Mutating an antibody Fv against ApaG

The target is the protein ApaG, with the sequence: MYKAETRGITVTVEPRFVEEESSPGESRYFFAYTVEIVNNGSEQVQLRSRHWRIIDGRGACQEVRGAGVVGKQPVLEPGESFSYTSGCPLTTPDGLMAGSYTMSTVGGESFEAEIPAFSLDSPHLRRVVH

The starting Fv, numbered sequentially along each chain, is: VH: QVQLQESGPGLVKPSETLSLTCTVSGFSVSDYDLHWVRQAPGKGLEWLGVIDIGGETSYNTPFTSRLTISVDTSKNQFSLKLSSVTAADTAVYYCARETFHYFGHWGQGTLVTVSS VL: EIVLTQSPDFQSVTPKEKVTITCRASQSVALNLHWYQQKPDQSPKLLIKHAGFRHSGIPSRFSGSGSGTDFTLTINSLEAEDAATYYCQQGFDLPTTFGQGTKLEIK

A model of the two together, with the target as the first chain:
């Protein structure tokens, strides 16, 4: 369980390896991550966009930017939450994800809610020790 | 074994409501995002909408005023209603189960013809 | 909405040849691009998910590649049973969209 908080917006992430969506013999590793976003602040916010940084087991970095999450731009009143599950395909048995959501307030202010950095770990990880 | 099957009338008159049901087996309708996709004769695939695990719907823009997708967990079914149909709504209608943003399981499709 | 443009619209090919079908997205969909095969009077069948992940039970002659805006489906040694229409689909944003399709015929 990974967690970060920005201006009362709590982002929690639970990653897992999905064996049935993976083909390790072909270097295809699929990870799911479930995100919960809770507004513990005092003002309404709306999730506008997402930004992910994905680093695979070889250190290659990919950036992903998109509107909303899972086709939605949820509006969160104080105390409300939103959860979704999505996936990350890798060609390595491990990796790392981090990022942010762009949030807006009723007054029109924009800010970045932190997504905690989390590891993507599979049972197929192999290490060479020199 | 995962299966989806569309059912409903094959013929609908213009201005009436097209109503279809997708009956599923091998999984619960409450555990997956469930979609409707259609294909006009000789044409490509067109996404209509989705009902998510929480029961919320999202509809493709041209259909927002005419489309209703609903779920019946007791019967393990989800349904489509498309009101005020015209000949342009003649198509094969598919239900589909989403996994991680793709459609791994489809129904067989049912042809609905809109004609006087 | 994200428009997917396939190329070519139609191709007549000889068995055992390599076939390449492209899909270009109007904006980046990262790796969220999927490929389907549809034979006449049948529902679409998933081939490739997330750009390069072969779906269970799909023959190894099918492969996918690409990221961002440019994607390719490759059939390395075409079989007669591969005569069909092929569609790409993006799951990056709603509305999810499909390419216009590529029809393959076998000589």
């Amino acid at each position: 369980m990974y967690k970060a908080e920005t201006r009362g917006i709590t982002v929690t992430v639970e990653p897992r390896f999905v064996e049935e969506e993976s083909s390790p013999g072909e270097s295809r590793y699929f990870f799911a991550y479930t995100v919960e976003i809770v507004n513990n602040g005092s003002e309404q916010v709306q999730l506008r966009s997402r930004h992910w940084r994905i680093i695979d087991g070889r250190g290659a970095c990919q950036e992903v930017r998109g509107a909303g999450v899972v086709g939605k731009q949820p509006v969160l009143e104080p105390g409300e939450s939103f959860s979704y599950t999505s996936g990350c395909p890798l060609t390595t048995p491990d990796g790392l994800m981090a990022g942010s959501y762009t949030m807006s307030t009723v007054g029109g202010e924009s800010f970045e809610a932190e997504i905690p950095a989390f590891s993507l770990d599979s049972p197929h990880l192999r290490r060479v020790v020199h | 074994q995962v299966q989806l099957q569309e059912s409903g009338p094959g013929l609908v008159k213009p201005s009436e409501t097209l109503s279809l049901t997708c009956t599923v087996s091998g999984f619960s309708v409450s555990d997956y995002d469930l979609h409707w996709v259609r294909q006009a004769p000789g044409k490509g695939l067109e996404w209509l909408g989705v009902i998510d695990i929480g029961g919320e719907t999202s509809y493709n823009t041209p259909f927002t005023s005419r489309l209703t997708i609903s779920v019946d967990t007791s019967k393990n079914q989800f349904s489509l209603k498309l009101s005020s149909v015209t000949a342009a709504d003649t198509a094969v209608y598919y239900c589909a189960r989403e996994t991680f943003h793709y459609f791994g399981h489809w129904g067989q499709g049912t042809l609905v013809t809109v004609s006087s | 909405e994200i428009v997917l443009t396939q190329s070519p619209d139609f191709q007549s090919v000889t068995p055992k040849e390599k076939v390449t079908i492209t899909c270009r997205a109007s904006q980046s969909v990262a790796l969220n691009l999927h490929w389907y095969q549809q034979k006449p009077d049948q529902s679409p069948k998933l081939l490739i998910k997330h750009a390069g992940f072969r779906h269970s039970g799909i023959p190894s002659r099918f492969s996918g590649s690409g990221s961002g805006t440019d994607f390719t489906l490759t059939i390395n040694s075409l079989e007669a049973e591969d005569a069909a229409t092929y569609y790409c689909q993006q799951g990056f944003d709603l509305p999810t969209t499909f390419g216009q399709g590529t029809k393959l015929e076998i000589k």

All structures and binding outcomes here are computed predictions, not measurements.

The first design carries heavy-chain F100→H in CDR-H3, and predicted binding is greatly reduced. F100 lies against target V18, E21, F30 and A32, a mostly nonpolar patch, and with histidine the model finds no reliable placement for the Fv. The smaller, more polar ring probably suits this patch poorly. The starting Fv remains the working design, on which the next mutations are made.

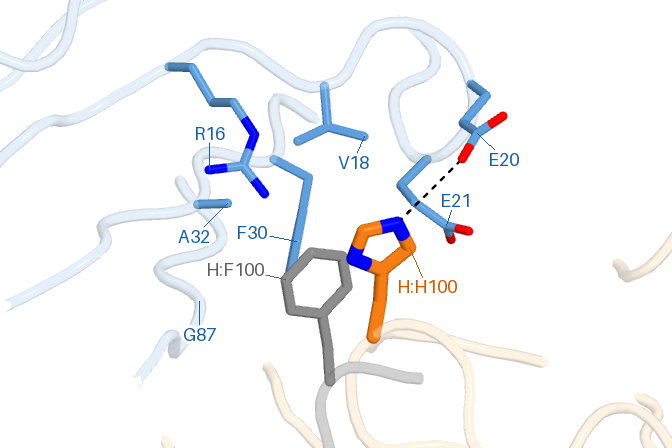
Heavy-chain F100→H, with the old side chain in gray, the new one in orange, and target residues including V18, E21, F30 and A32 in blue. Here and below, any dashes link polar atoms that lie close in one sampled model; the text follows the consensus of the predictions, so the two can differ.

Light-chain A30→I in CDR-L1 and R54→I in CDR-L2 together score far below the working design. A30 originally touches target V64, and R54 forms a salt bridge with target E26. Isoleucine adds branched bulk at the first site and removes the charge at the second. Either could be responsible, as the new complex is too uncertain to interpret, and both are discarded.

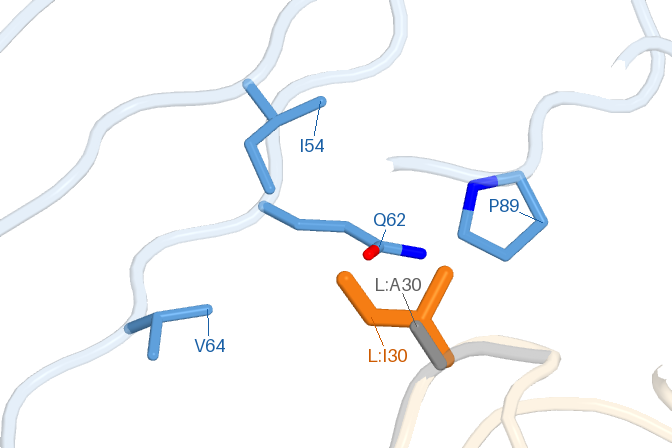
Light-chain A30→I near target I54, Q62, V64 and P89, with the old binder laid onto the new pose.

With light-chain H50→M in CDR-L2, predicted binding is essentially unchanged. Methionine keeps the histidine's contacts with target F30 and P89 and also reaches G87. Elsewhere, heavy-chain F100 and Y102 gain packing, while salt bridges are lost from heavy-chain E56 to target K72 and from light-chain D93 to target R50. These changes may offset one another, and H50 stays.

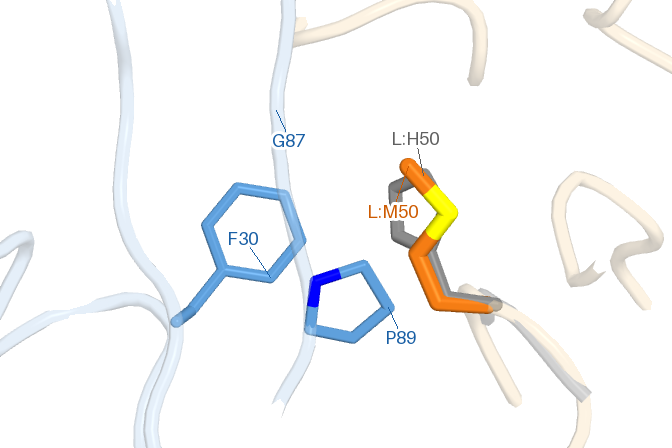
Light-chain H50→M beside target F30, G87 and P89.

Heavy-chain F100→L gives a design that is much less likely to bind, by the model. The packing against target V18, E21, F30 and A32 gives way to a complex with no dependable arrangement. Since leucine is nonpolar, hydrophobicity alone seems insufficient, and the patch may need the broad face of a six-membered ring. The mutation is dropped.

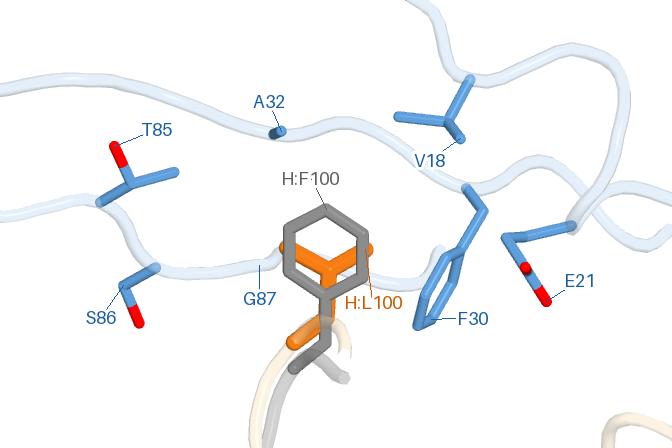
Heavy-chain F100→L among target V18, E21, F30, A32 and S86.

Light-chain G52→L, in CDR-L2, improves predicted binding. Glycine offers only a backbone hydrogen bond to target R28. Leucine preserves that bond and also rests against the arginine. Although arginine ends in a charge, its stem is a hydrocarbon chain that a nonpolar neighbor can cover, which plausibly explains the gain. This becomes the working design.

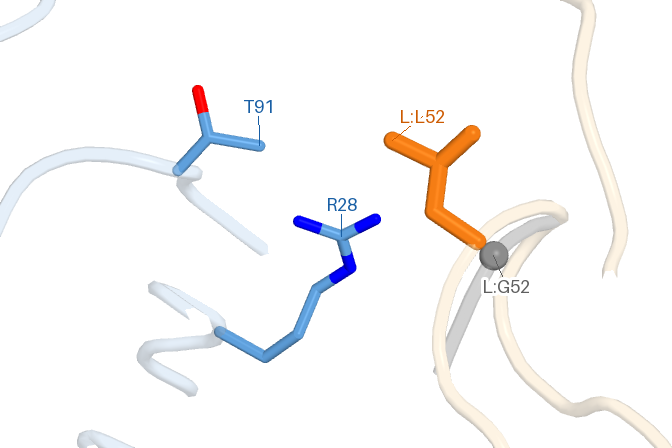
Light-chain G52→L with target R28 and T91.

The next design combines light-chain L52→G with F53→W and is inferior by the score. Glycine keeps the backbone bond to target R28 but gives up the packing, while tryptophan covers target R28, Y29, F30 and P89 as phenylalanine does. Light-chain H50 gains a hydrogen bond to target E21, and light-chain R54 comes near the like-charged target R28. Losing leucine could explain the decline by itself, so the effect of tryptophan is unresolved. Neither mutation is kept.

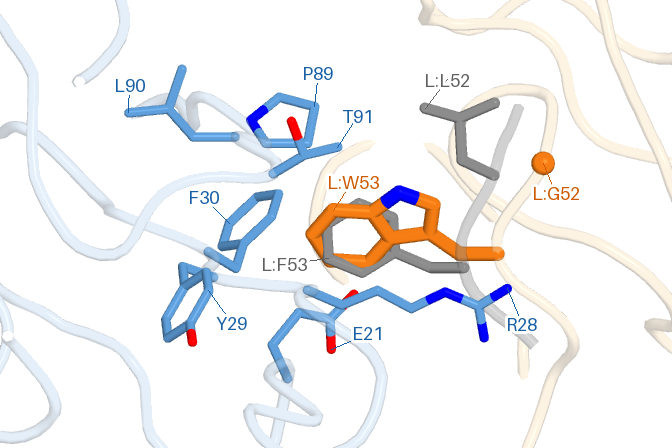
Light-chain L52→G and F53→W near target R28, Y29, F30 and P89.

Heavy-chain F100→Y is expected to give a stronger binder. Both rings contact target E21, F30 and A32, but tyrosine touches V18 where the working design's phenylalanine touches S86. Tyrosine retains the six-membered ring that histidine and leucine lack. No hydrogen bond appears for its hydroxyl, so the benefit may come from a subtly better fit. Y100 joins light-chain L52 in the working design.

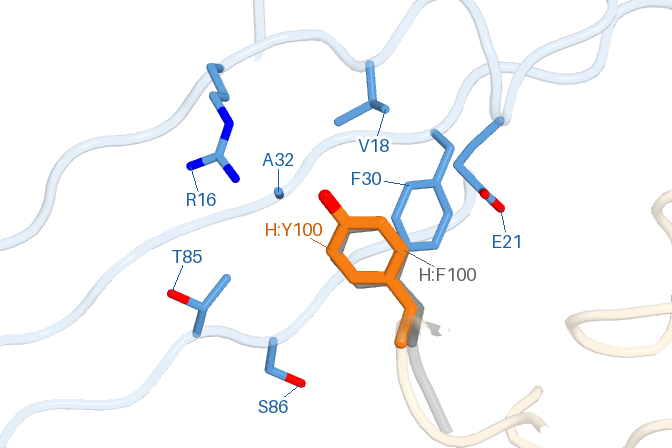
Heavy-chain F100→Y among target V18, E21, F30, A32 and S86.

Heavy-chain E56→F, in CDR-H2, scores about level with the working design. Here the glutamate only grazes target K72, and phenylalanine finds no lasting contact. Heavy-chain Y100 also loses its contact with target A32, and light-chain F92 its backbone bond to target R50. A ring seems to have little to cover at this peripheral site, and E56 is retained.

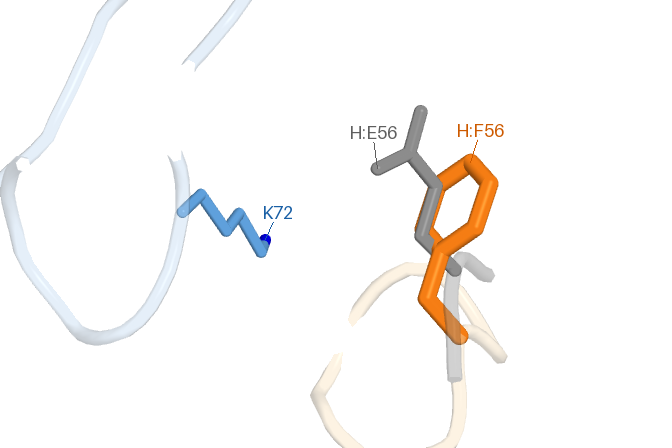
Heavy-chain E56→F with target K72.

Pairing light-chain A30→Q with F53→W sharply reduces predicted binding. The original residues meet target V64 and the surface formed by R28, Y29, F30 and P89, respectively, but the mutant cannot be placed with confidence. Both replacements are larger, so crowding is possible, although the blame cannot be assigned to either. The working design stands.

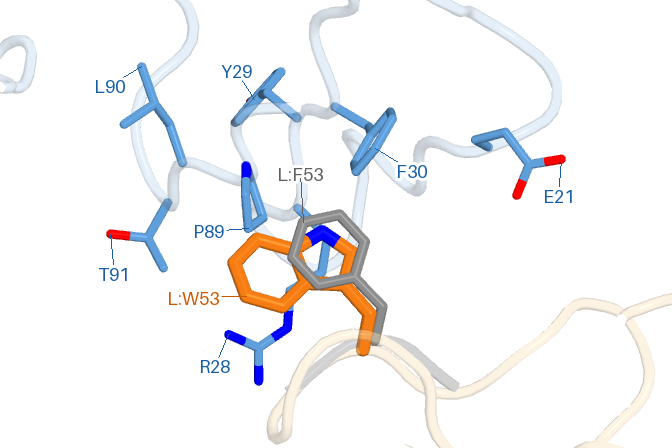
Light-chain F53→W near target R28, Y29, F30 and P89.

Light-chain F53→A alone scores far below the working design. A methyl group replaces the ring that spans target R28, Y29, F30 and P89, and the model no longer settles on a binding mode. Because this mutation is isolated, it suggests that the ring is a main anchor of the interface. F53 is kept.

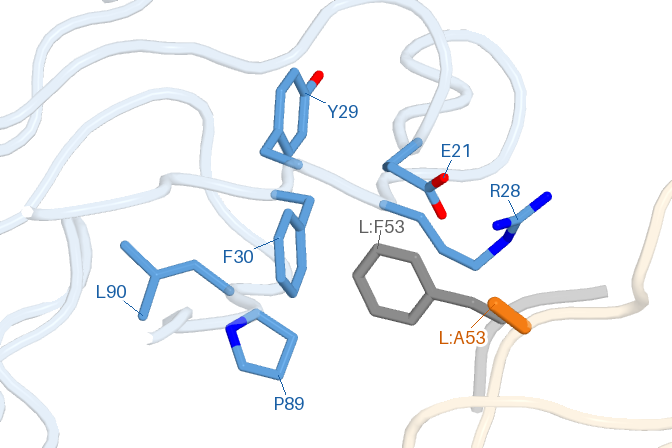
Light-chain F53→A beside target R28, Y29, F30 and P89.

After light-chain L52→H, the design is about as likely to bind as before, by the model. Histidine maintains both the backbone bond and the packing with target R28 and adds another hydrogen bond to it, while heavy-chain Y102 loses packing against target E21. A new hydrogen bond need not bring a net gain, perhaps because it replaces bonds to water. Leucine stays.

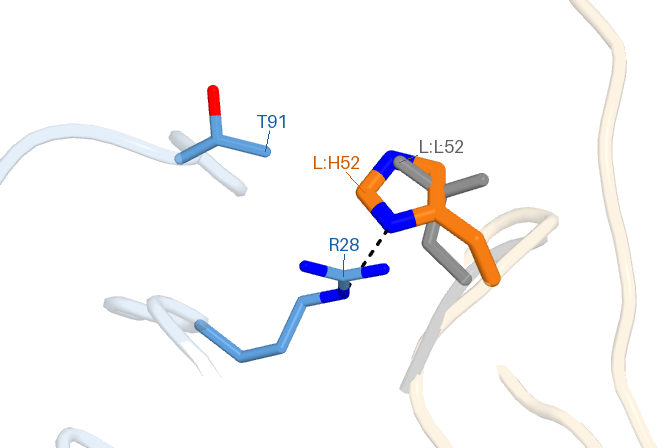
Light-chain L52→H with target R28 and T91.

Heavy-chain T99→R in CDR-H3 and light-chain F92→N in CDR-L3 together improve predicted binding slightly. T99 hardly reaches target E21, whereas R99 sits near target R16, a pairing of like charges with no obvious benefit. N92 keeps the backbone bond to target R50 and trades packing on V64, R65 and G66 for hydrogen bonds to R50 and the backbone of R65. An amide suits such polar partners, but this design cannot show which mutation helps. Both enter the working design.

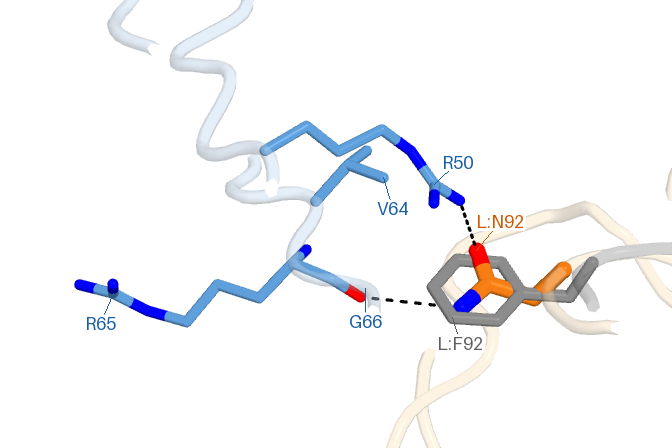
Light-chain F92→N among target R50, V64, R65 and G66.

Heavy-chain E56→D leaves predicted binding much the same. In the current working design E56 forms a salt bridge with target K72, and the shorter aspartate does too, so side-chain length seems to matter little. Heavy-chain R99 exchanges its proximity to target R16 for a salt bridge with E20, without evident reward. The mutation is not adopted.

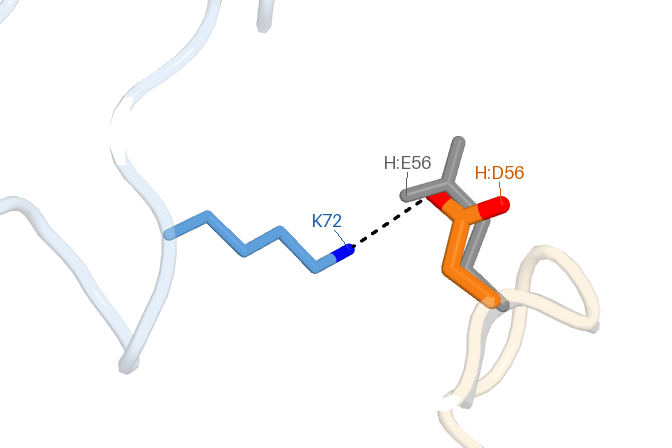
Heavy-chain E56→D with target K72.

The reversion light-chain N92→F scores on a par with the working design. Packing on target V64, R65 and G66 returns in place of the asparagine's added hydrogen bonds, and the backbone bond to R50 persists. The site appears to accept either chemistry. This hints that heavy-chain R99 contributes to the earlier slight gain, though such small differences leave doubt. N92 remains.

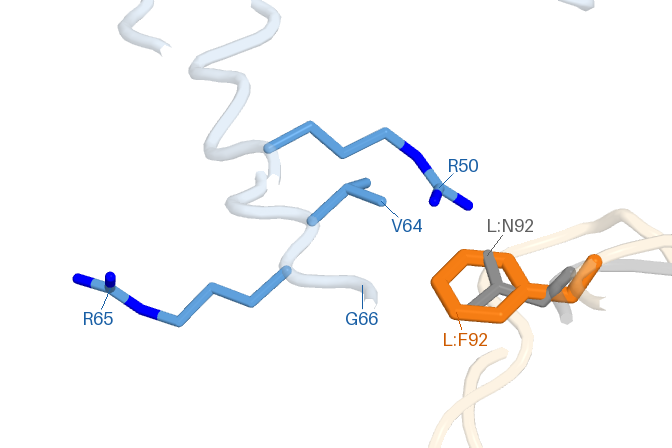
Light-chain N92→F among target R50, V64, R65 and G66.

Light-chain A30→Y is expected to make a weaker binder. Alanine touches only target V64, while tyrosine contacts I54, Q62, V64 and P89 and hydrogen-bonds to the P89 backbone. However, light-chain L31 loses target Q62, and light-chain N92 loses its bond to target R65. The large ring may displace the neighboring loops at a cost greater than its own contacts repay. Alanine is retained.

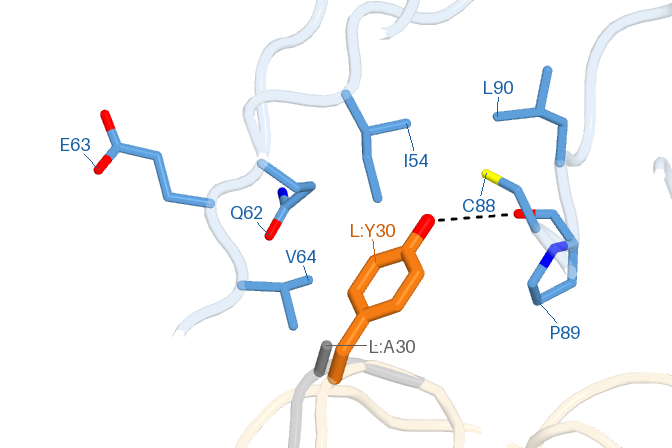
Light-chain A30→Y near target I54, Q62, V64 and P89.

With light-chain L52→A and N92→F together, predicted binding is about unchanged. Alanine holds the backbone bond to target R28 without the leucine's packing, and phenylalanine lies against target R50, V64, R65 and G66. As N92→F is neutral alone, alanine appears adequate at position 52. The advantage of leucine over glycine may therefore owe something to a less flexible backbone, and less to packing than it first seemed. Neither mutation is carried forward.

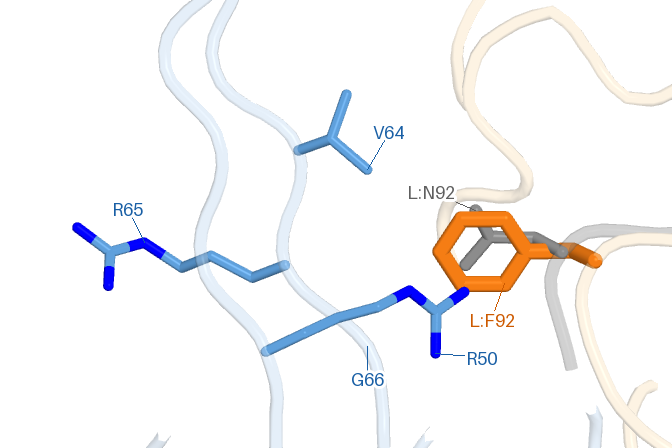
Light-chain N92→F beside target R50, V64, R65 and G66.

Combining heavy-chain Y100→F with light-chain L52→G gives a design that is far inferior by the score. F100 still meets target E21, F30 and A32 and adds S86 and G87, while G52 retains only the backbone bond to target R28. These contacts do not explain so large a drop, but its direction agrees with the separate gains from tyrosine and leucine. Both stay in the working design.

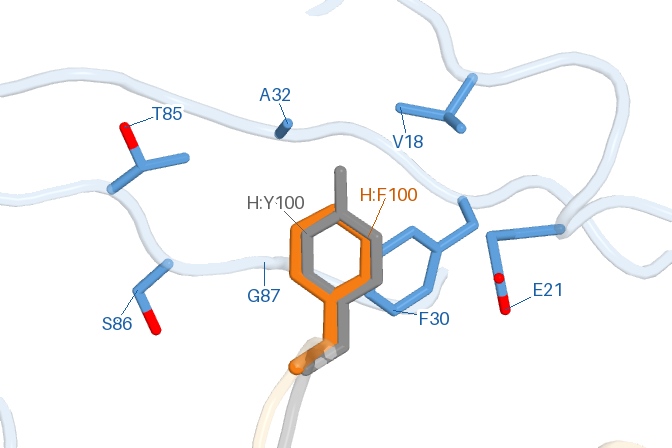
Heavy-chain Y100→F among target E21, F30, A32, S86 and G87.

Light-chain L31→T, in CDR-L1, makes no clear difference to predicted binding. Leucine rests on target Q62 and P89, which the smaller threonine only brushes. Among other shifts, heavy-chain R99 gains a salt bridge to target E21 and heavy-chain E56 loses its bridge to target K72. The leucine's packing seems either minor or compensated, and the working design is left as it is.

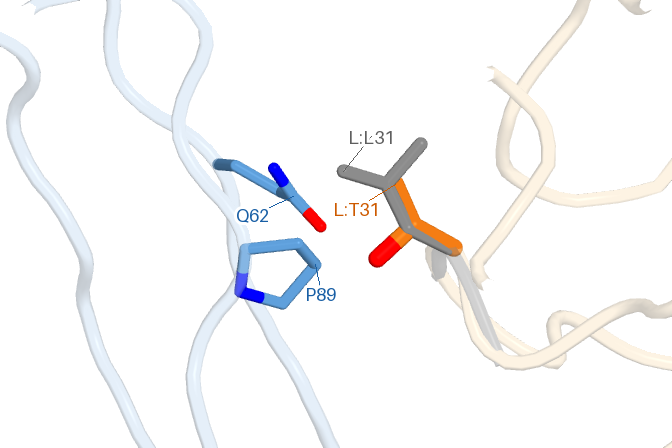
Light-chain L31→T with target Q62 and P89.

The best design overall carries heavy-chain T99→R and F100→Y with light-chain G52→L and F92→N. It scores far above the starting Fv, and its interface is modelled with confidence. Its sequence is: VH: QVQLQESGPGLVKPSETLSLTCTVSGFSVSDYDLHWVRQAPGKGLEWLGVIDIGGETSYNTPFTSRLTISVDTSKNQFSLKLSSVTAADTAVYYCARERYHYFGHWGQGTLVTVSS VL: EIVLTQSPDFQSVTPKEKVTITCRASQSVALNLHWYQQKPDQSPKLLIKHALFRHSGIPSRFSGSGSGTDFTLTINSLEAEDAATYYCQQGNDLPTTFGQGTKLEIK

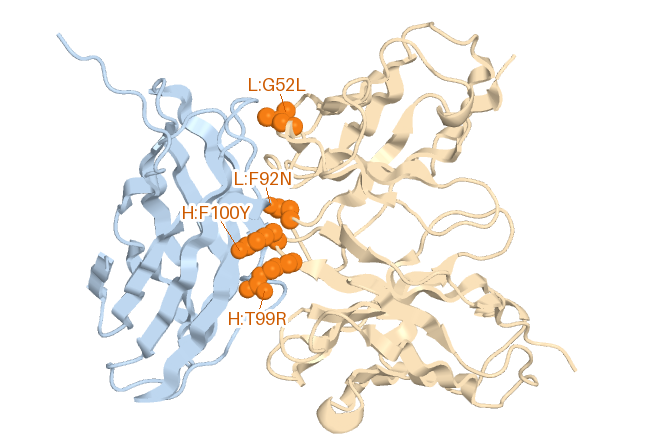
The whole final complex, with the target in pale blue, the binder in pale orange, and side chains that differ from the start as orange spheres.

Against ApaG, the predictions favor two aromatic anchors. Heavy-chain position 100 needs a six-membered ring against target E21, F30 and A32, with tyrosine preferred to phenylalanine. Light-chain F53 supplies the other ring, against target R28, Y29 and P89. Beside it, light-chain position 52 bonds to target R28 through its backbone and does better with a side chain, whether leucine, histidine or apparently alanine. Light-chain position 30 seems best left small.

The model is more permissive at heavy-chain position 56 and light-chain positions 31, 50 and 92, where the single mutations tried change little. The best design also retains polar links that are not tested individually: heavy-chain D52 to target K72, heavy-chain H101 to target S86, heavy-chain Y102 and light-chain K49 to target E21, and light-chain R54 to target E26.

The predictions argue against histidine or leucine at heavy-chain position 100 and, in the light chain, against alanine at 53, glycine at 52 and tyrosine at 30. Light-chain I30, Q30, W53 and I54 are suspect as well, though each appears only in paired mutations. A longer list of contacts is not, by itself, a reason to expect a stronger binder.